User: How does an antibody grip a surface where aromatic and aliphatic side chains lie among both acids and bases?

Reply: It has to cover the nonpolar patches while giving any charge it buries a partner. Here that surface belongs to the dihydrolipoyllysine-residue acetyltransferase component of a bacterial pyruvate dehydrogenase complex. All structures and binding effects discussed are computed predictions, not experimental results.

User: The target sequence is: MKKKILAAFEGEIEKASISFWYVKEGDTIEKDKPLVEFVTDKTSFTYVSPFDCKIVKIFSPEGDDVLSGQEIAEVEII

The starting antibody Fv is: VH: QVQLQESGPGLVKPSETLSLTCAVSGYSVSSYSRLGWIRQPPGKGLEWIGSIVSRRTTVYNPSLKSRVTISVDTSKNQFSLKLSSVTAADTAVYYCAGRYYGSHSFDNWGQGTLVTVSS VL: QSVLTQPPSVSAAPGQKVTISCSGSSSTIGAFYVSWYQQLPGTAPKKLIYDNNQRPSGIPDRFSGSKSGTSATLGITGLQTGDEADYYCGTFLEGLKVVFGGGTKLEIK

Predicted complex (target, then binder):
Amino acid sequence: MKKKILAAFEGEIEKASISFWYVKEGDTIEKDKPLVEFVTDKTSFTYVSPFDCKIVKIFSPEGDDVLSGQEIAEVEII
Amino acid sequence: QVQLQESGPGLVKPSETLSLTCAVSGYSVSSYSRLGWIRQPPGKGLEWIGSIVSRRTTVYNPSLKSRVTISVDTSKNQFSLKLSSVTAADTAVYYCAGRYYGSHSFDNWGQGTLVTVSS
Amino acid sequence: QSVLTQPPSVSAAPGQKVTISCSGSSSTIGAFYVSWYQQLPGTAPKKLIYDNNQRPSGIPDRFSGSKSGTSATLGITGLQTGDEADYYCGTFLEGLKVVFGGGTKLEIK
């Protein structure tokens, strides 16, 4: 089953940049493992995978600014 | 073609601040996703000091965090390291390095510069 | 000590092959991509292998990388005297941190 990964930030943060993808398309990743790192002007934070899944497509490459709730990747649930 | 070059004083007195600059040519500091400083004490291994990520956020080795400042000057195409309160343990060759987007590695390295901490 | 453990040295004859190990944990090599750097005597480190097993342009295919579980391996075949160098594994970790192995000196005898 395919699902979309949505950017999500803590607090009142509405926008961040993608600084680092820990995975590449075709990788598998376990739930709660580091998926992508977001950065703001103040700090960085690690977004962990919500699923045991395979990475099908990365929509938002490193360097992109993304909004809370934005689709950033597509995965296939394992 | 792409070149990173460290510069700064080779001798620093204990308790003072070590200050280095990395000049980049053939590529923009703004185009590197991550710019880092790595050091190597004589005869020893590599130690990551810290990085500046997307010209915005710094992250430091926890063992050095309170003493380190990394900054970037895009107008000069340079980035810098300051390490305060130095001791003899900070004697090392200091490297700057850059990471391209998409890579899981430091792609370009400077030649290194030896900094000796001695009274 | 280094979070990533490498043997201090390895040696082999010209034309032979060697492997260099990099041992970590589930929170380092088990979770993240591994890179390898070559440091020829008196020079800066140079990217040799990235993303566990990828060779940059200009690196001959006698250099290879692999990862299994919490360990990574650099393989070098057809050893030449010019391969005598220090080799470091490295990993970009959670929170944008970086760690290197302690380094392995390759001697060609």

How are residues labelled?

Reply: H: and L: mark the heavy and light chains, each numbered sequentially. Unprefixed residues are the target's. Each mutant is built on, and compared with, the best design so far.

User: What do H:R34K, H:R99G and L:F32K do?

Reply: They are predicted to impair binding severely. In CDR-H3, H:Arg99 lies against Phe20 and pairs with Glu62; glycine does neither. Lysine at L:32 keeps Tyr22 but loses Pro34, and H:34 loses a marginal touch on Phe20. The arginine and aromatic ring are the likeliest losses.

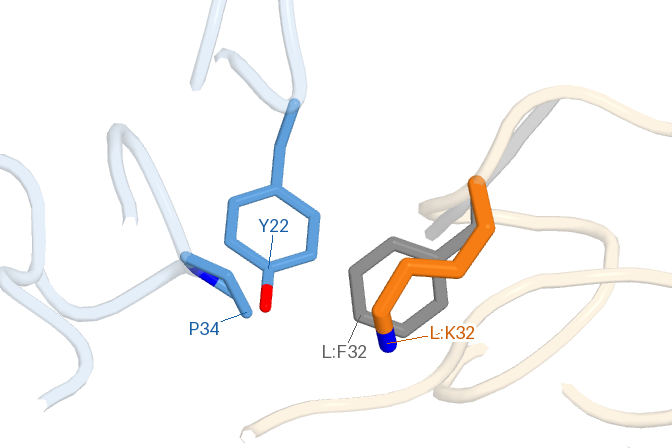
L:F32K beside Tyr22 and Pro34, with the old side chain gray, the new one orange and target residues blue. The close-ups each come from a single predicted structure, whose polar contacts are dashed; the discussion ignores those that don't recur across predictions.

User: And L:Y33H with L:E94F?

Reply: Predicted binding is much weaker. Histidine in CDR-L1 retains tyrosine's contact with Lys24 and hydrogen bond to Asp27, while phenylalanine in CDR-L3 still meets Pro34 and Thr46. The contacts don't explain the drop.

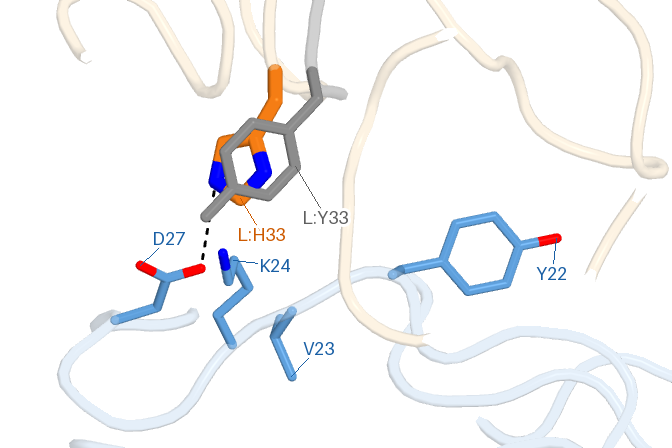
L:Y33H with Tyr22, Val23, Lys24 and Asp27.

User: What about H:R56Y and H:G102N?

Reply: The mutant ranks about the same and is not kept. In CDR-H2, tyrosine rests on Asp41, giving up arginine's salt bridge there and its hydrogen bond to Ser17. Asparagine preserves glycine's backbone bond to Glu62. The Asp41 bridge therefore seems dispensable here.

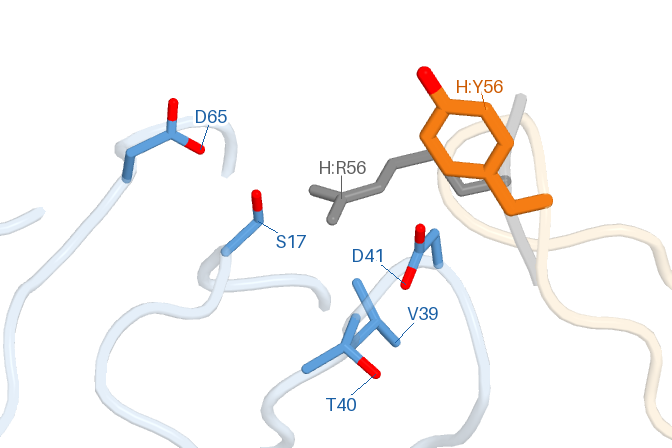
H:R56Y near Ser17, Val39 and Asp41.

User: How do H:T57S, H:G102F and L:G95E fare?

Reply: They underperform in silico. Serine keeps Val39 and bonds to the Thr40 backbone, phenylalanine adds packing on Trp21, Ile58, Pro61 and Glu62, and glutamate adds a backbone bond to Thr46. These gains don't account for the result, though replacing glycines may strain the loops.

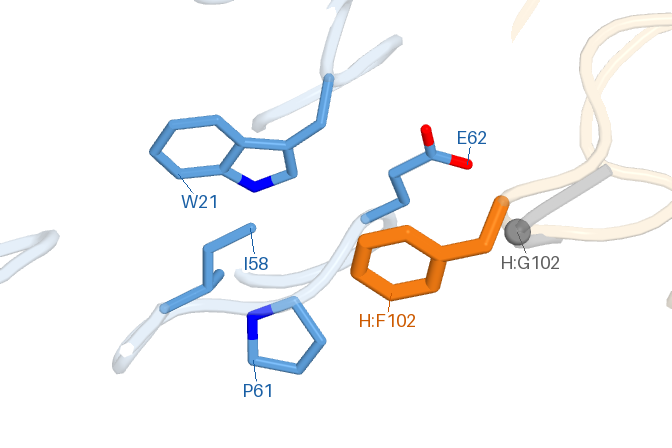
H:G102F with Trp21, Ile58, Pro61 and Glu62.

User: What happens with H:S54K and H:T57I?

Reply: This CDR-H2 pair is predicted to improve binding and becomes the best design so far. Lysine bonds to Ser17 and leans on Val39, which serine only grazed. Isoleucine extends threonine's Val39 contact to Lys42 and Thr43. Better coverage of this patch plausibly outweighs losing the H:Arg56 bridge to Asp41 and L:Leu96's contact with Phe20.

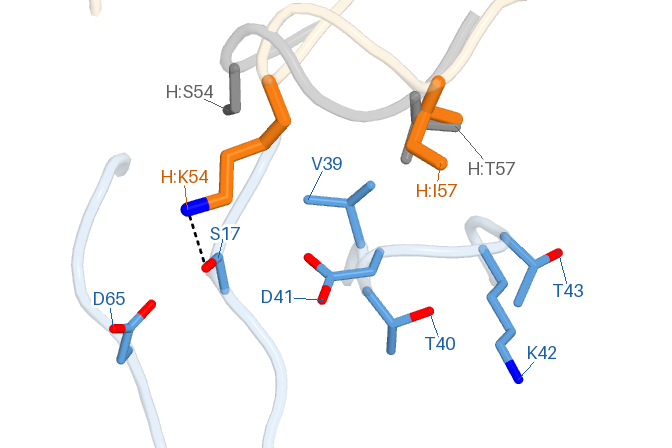
H:T57I and H:S54K around Ser17, Val39, Lys42 and Thr43.

User: What about H:Y101F with L:Y33D?

Reply: The pair ranks far worse. Phenylalanine covers Glu62 and Gly63 as tyrosine did. Aspartate forms a salt bridge with Lys24, but the ring packing and Asp27 bond disappear, as does L:Asp51's bridge to Lys24. The new acid may simply displace an existing partner while sitting uncomfortably near Asp27.

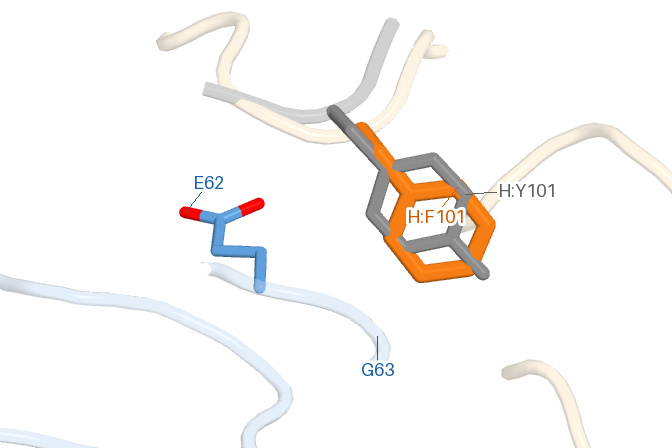
H:Y101F beside Glu62 and Gly63.

User: And H:K54N, L:F92Y and L:L93K?

Reply: Predicted binding weakens sharply. Asparagine trades the Ser17 bond for one to the Ile18 backbone, tyrosine stays on Phe20, and L:93 loses its faint contact with Tyr22. L:Phe32 and L:Glu94 both leave Pro34, suggesting that the light-chain loops are unsettled.

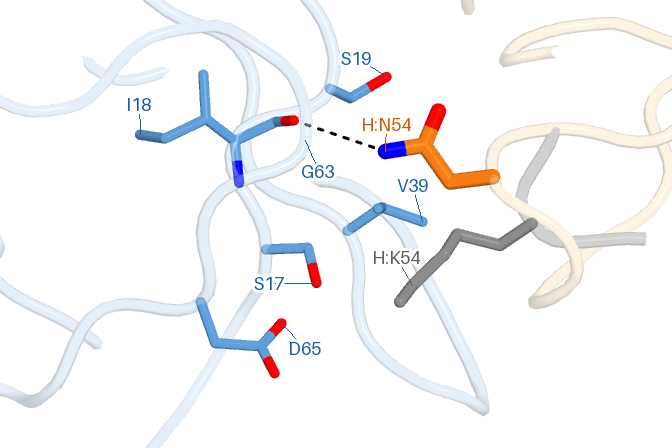
H:K54N among Ser17, Ile18, Ser19 and Val39.

User: What comes of H:R34Y, H:I57K and H:G102Q?

Reply: They rank worse. Lysine reaches Glu37 and Ser44 but abandons isoleucine's packing on Val39, Lys42 and Thr43. Tyrosine finds no stable partner, and glutamine keeps the backbone bond to Glu62. An exposed salt bridge may be poor compensation for nonpolar cover.

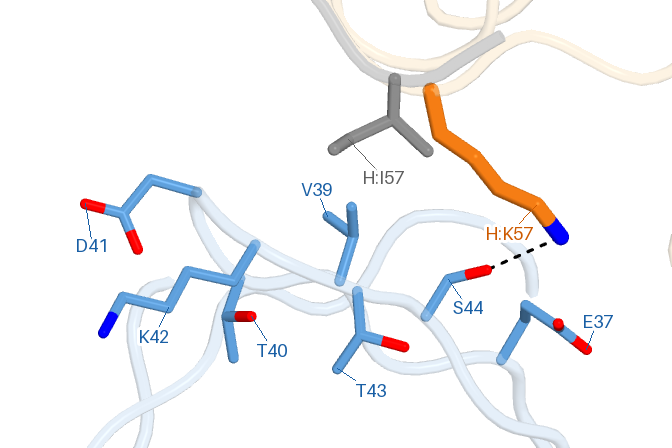
H:I57K with Glu37, Val39, Lys42, Thr43 and Ser44.

User: How about H:R55L, L:A31L and L:K97R?

Reply: This mutant outperforms the best design so far in silico and replaces it. Leucine in CDR-L1 reaches Lys33, which alanine did not, probably lying along its hydrocarbon stem. The other mutated positions make no lasting contact. H:Arg56 regains Asp41 and takes over the Ser17 bond from H:Lys54, so the benefit could be partly indirect.

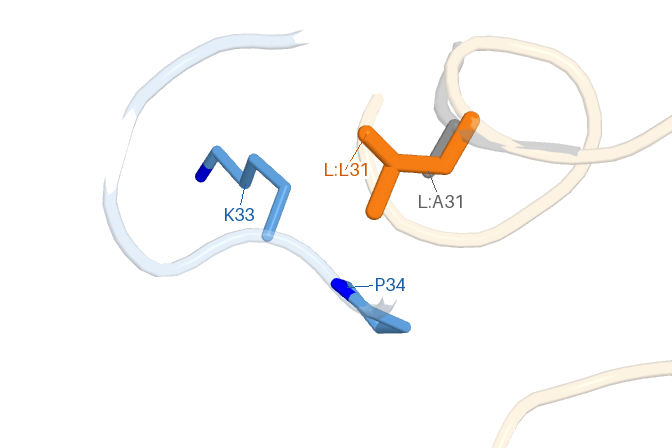
L:A31L beside Lys33 and Pro34.

User: What do H:K54F, H:R56K and L:E94P do?

Reply: Predicted binding is essentially unchanged, and they are not retained. Phenylalanine spreads onto Ile18 and Ser19, lysine keeps Ser17 without bridging to Asp41, and proline exchanges Thr46 for Tyr22. Gains and losses may cancel.

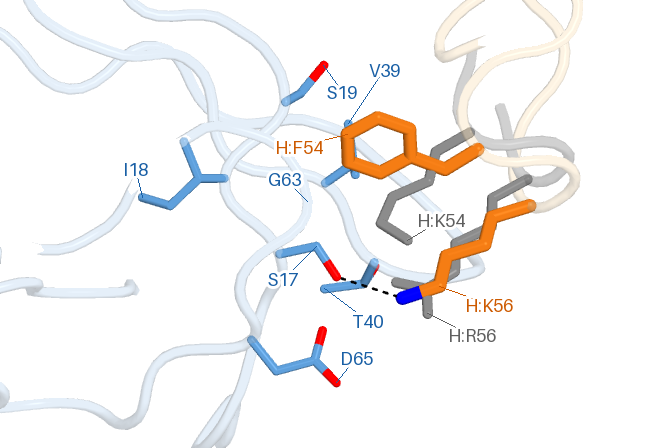
H:K54F and H:R56K near Ser17, Ile18, Ser19 and Val39.

User: And H:R34Q, L:Q54K and L:E94R?

Reply: Predicted binding is stronger, so all three carry forward. Arginine packs on Pro34 and Thr46 just as glutamate did, H:34 leaves Phe20, and L:54 stays out of contact. Elsewhere, H:Ser33 bonds to Glu62, H:Arg99 bonds to the Ser19 backbone, and L:Leu96 returns to Phe20. That rearrangement may help, as may extra positive charge facing a target rich in acids.

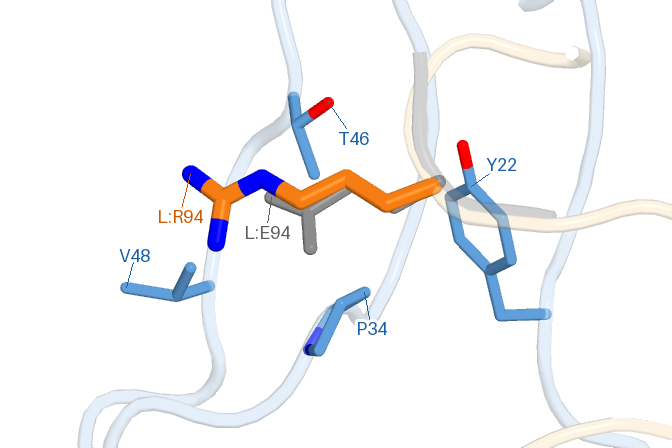
L:E94R with Tyr22, Pro34, Thr46 and Val48.

User: What about H:I57F, L:L31Y and L:D51N?

Reply: They are predicted to impair binding greatly. Phenylalanine shifts from Val39 to Ser44, and neutral asparagine in CDR-L2 loses aspartate's bridge to Lys24. Tyrosine adds contacts with Ile29 and Pro34, apparently too little to compensate.

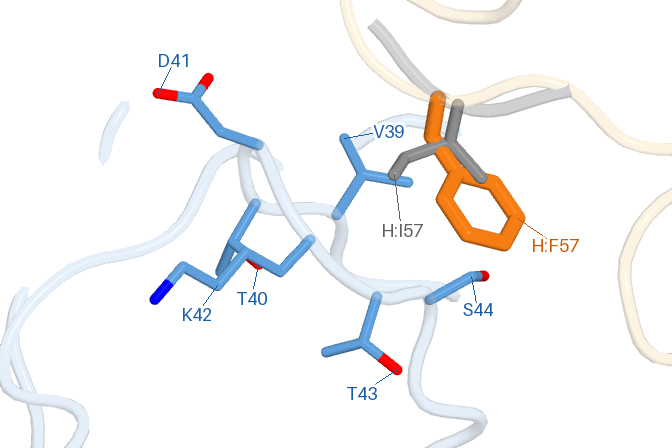
H:I57F near Val39, Lys42, Thr43 and Ser44.

User: How do H:R56Y, H:R99E and L:L93N fare?

Reply: They rank far worse, and the complex cannot be modelled reliably, so the new contacts are unknown. H:R56Y was tolerated in an earlier mutant and L:Leu93 only brushes Tyr22. Suspicion falls on H:R99E, which puts an acid where arginine paired with Glu62.

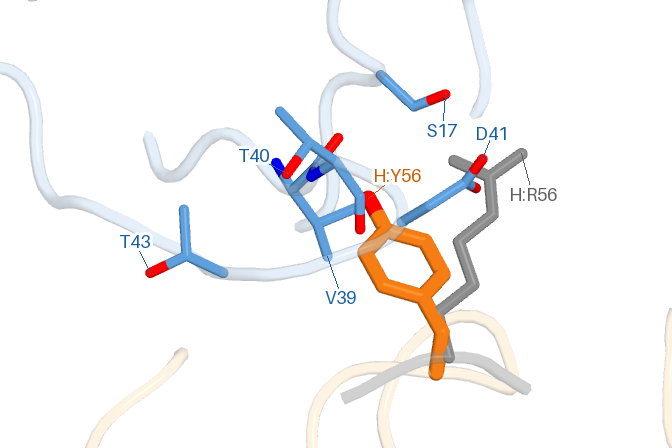
H:R56Y laid onto the earlier design's pose, near Ser17, Val39 and Asp41.

User: And H:I57E with H:S103F?

Reply: This pair underperforms badly in silico. Glutamate touches Thr43 and Ser44 but leaves Val39 and Lys42. Phenylalanine in CDR-H3 finds no steady contact where serine skimmed Phe20 and Glu62. A charge again seems a poor substitute for isoleucine.

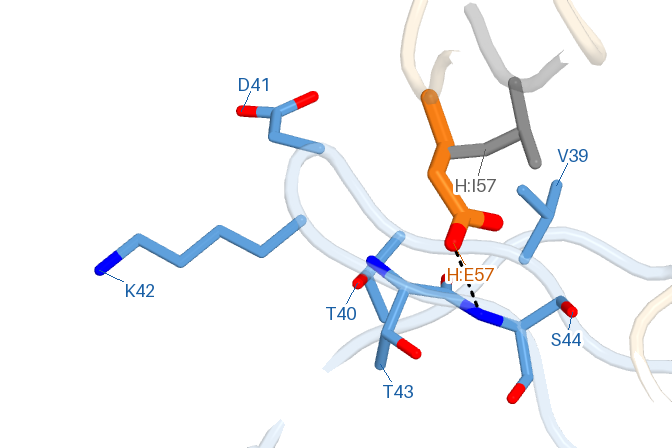
H:I57E with Val39, Lys42, Thr43 and Ser44.

User: What happens with L:L31K, L:D51Y and L:L96M?

Reply: Predicted binding is far weaker. Lysine replaces leucine's packing with a like charge beside Lys33, and tyrosine loses the Lys24 bridge. Methionine extends from Phe20 to Ser19 and Glu37, but the poorer charge matching probably dominates.

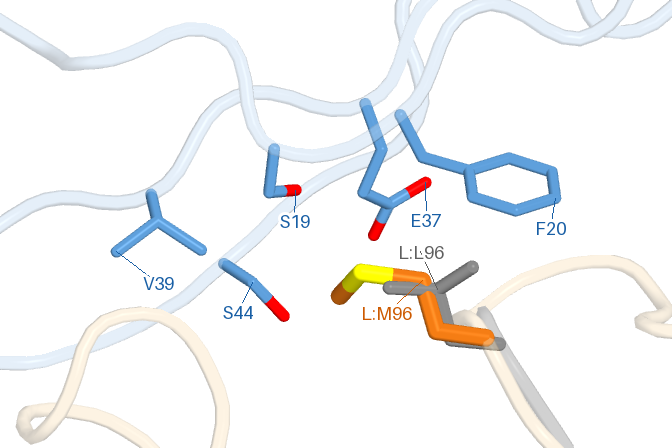
L:L96M among Ser19, Phe20 and Glu37.

User: What about H:R56Y, H:S103Q and L:D51Y?

Reply: The mutant ranks worse. The tyrosines rest on Asp41 and Lys24, replacing salt bridges with packing, while glutamine remains as peripheral as serine. Since H:R56Y was tolerated before, losing L:Asp51 is the likelier cost.

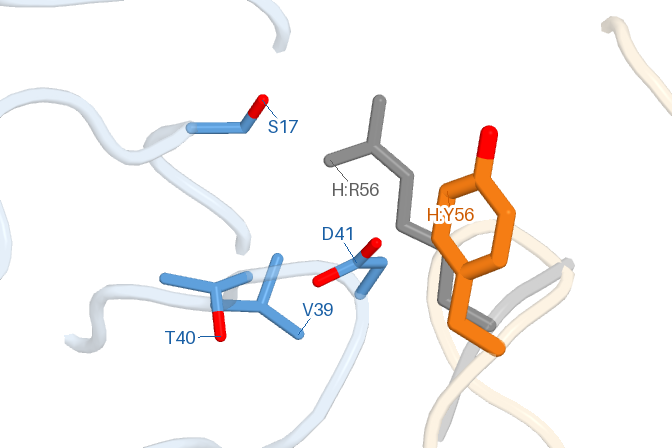
H:R56Y beside Ser17, Val39, Thr40 and Asp41.

User: And H:S33K, H:K54S and H:R56K?

Reply: They are predicted to impair binding. H:33 in CDR-H1 loses its bond to Glu62, as does the H:Gly102 backbone. Serine at H:54 is too short to keep lysine's packing on Ser17 and Val39, and H:56 switches its bridge from Asp41 to Asp65. A looser hold on Glu62 and the reduced packing may both contribute.

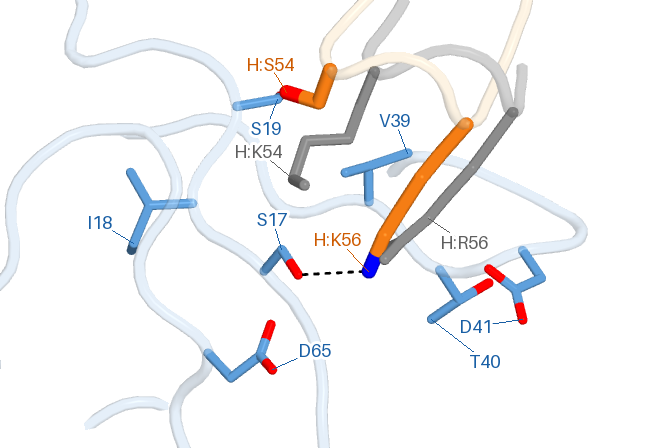
H:R56K and H:K54S around Ser17, Val39, Asp41 and Asp65.

User: What do H:K54F, H:G102L and L:L93K do?

Reply: They underperform by a wide margin in silico. Phenylalanine moves from lysine's place on Ser17 and Val39 to Glu62 and Gly63, and H:Tyr101 loses Gly63. Leucine keeps the backbone bond to Glu62, and L:93 still only brushes Tyr22. H:K54F was tolerated earlier, so its companions or crowding in this combination may be responsible.

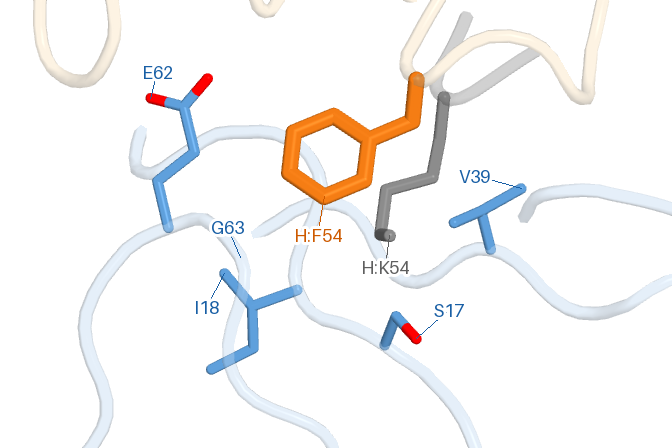
H:K54F with Ser17, Val39, Glu62 and Gly63.

User: Which design is best overall?

Reply: The one carrying H:R34Q, H:S54K, H:R55L, H:T57I, L:A31L, L:Q54K, L:E94R and L:K97R. It ranks far better than the start, with a confidently predicted interface.

Its sequence is: VH: QVQLQESGPGLVKPSETLSLTCAVSGYSVSSYSQLGWIRQPPGKGLEWIGSIVKLRITVYNPSLKSRVTISVDTSKNQFSLKLSSVTAADTAVYYCAGRYYGSHSFDNWGQGTLVTVSS VL: QSVLTQPPSVSAAPGQKVTISCSGSSSTIGLFYVSWYQQLPGTAPKKLIYDNNKRPSGIPDRFSGSKSGTSATLGITGLQTGDEADYYCGTFLRGLRVVFGGGTKLEIK

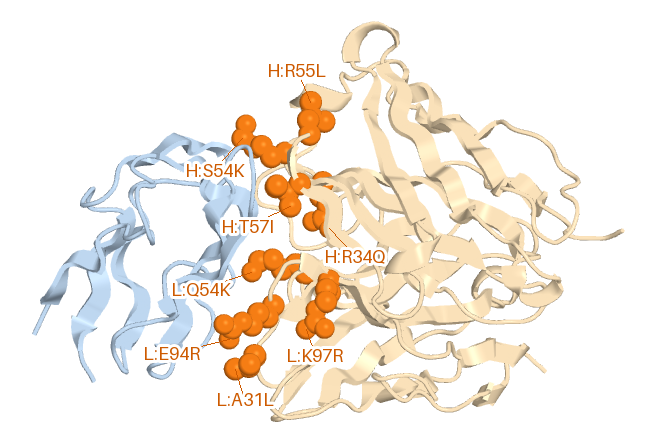
The whole final complex, with the target pale blue, the binder pale orange and side chains that differ from the start as orange spheres.

User: So what does this target want from a binder?

Reply: Mutations always came in groups, so preferences at single positions are inferences. The predictions favor a core around Phe20 and Glu62. H:Arg99 engages both, H:His104, L:Phe92 and L:Leu96 cover Phe20, and H:Ser33, H:Tyr101 and the H:Gly102 backbone hold Glu62. On the light chain, they favor an acid at L:51 and tyrosine at L:33 for Lys24, an aromatic ring at L:32 for Tyr22 and Pro34, and leucine at L:31 against Lys33. Around Val39, they favor isoleucine at H:57 and a long side chain at H:54. H:56 and L:94 appear more permissive, though the best design has arginine at both.

The predictions disfavor removing H:Arg99 or L:Asp51, placing a charge or ring at H:57, putting lysine beside Lys33, and adding much bulk at H:102. Extra contacts alone do not reliably strengthen predicted binding, especially when they come at the cost of existing packing or charge pairs.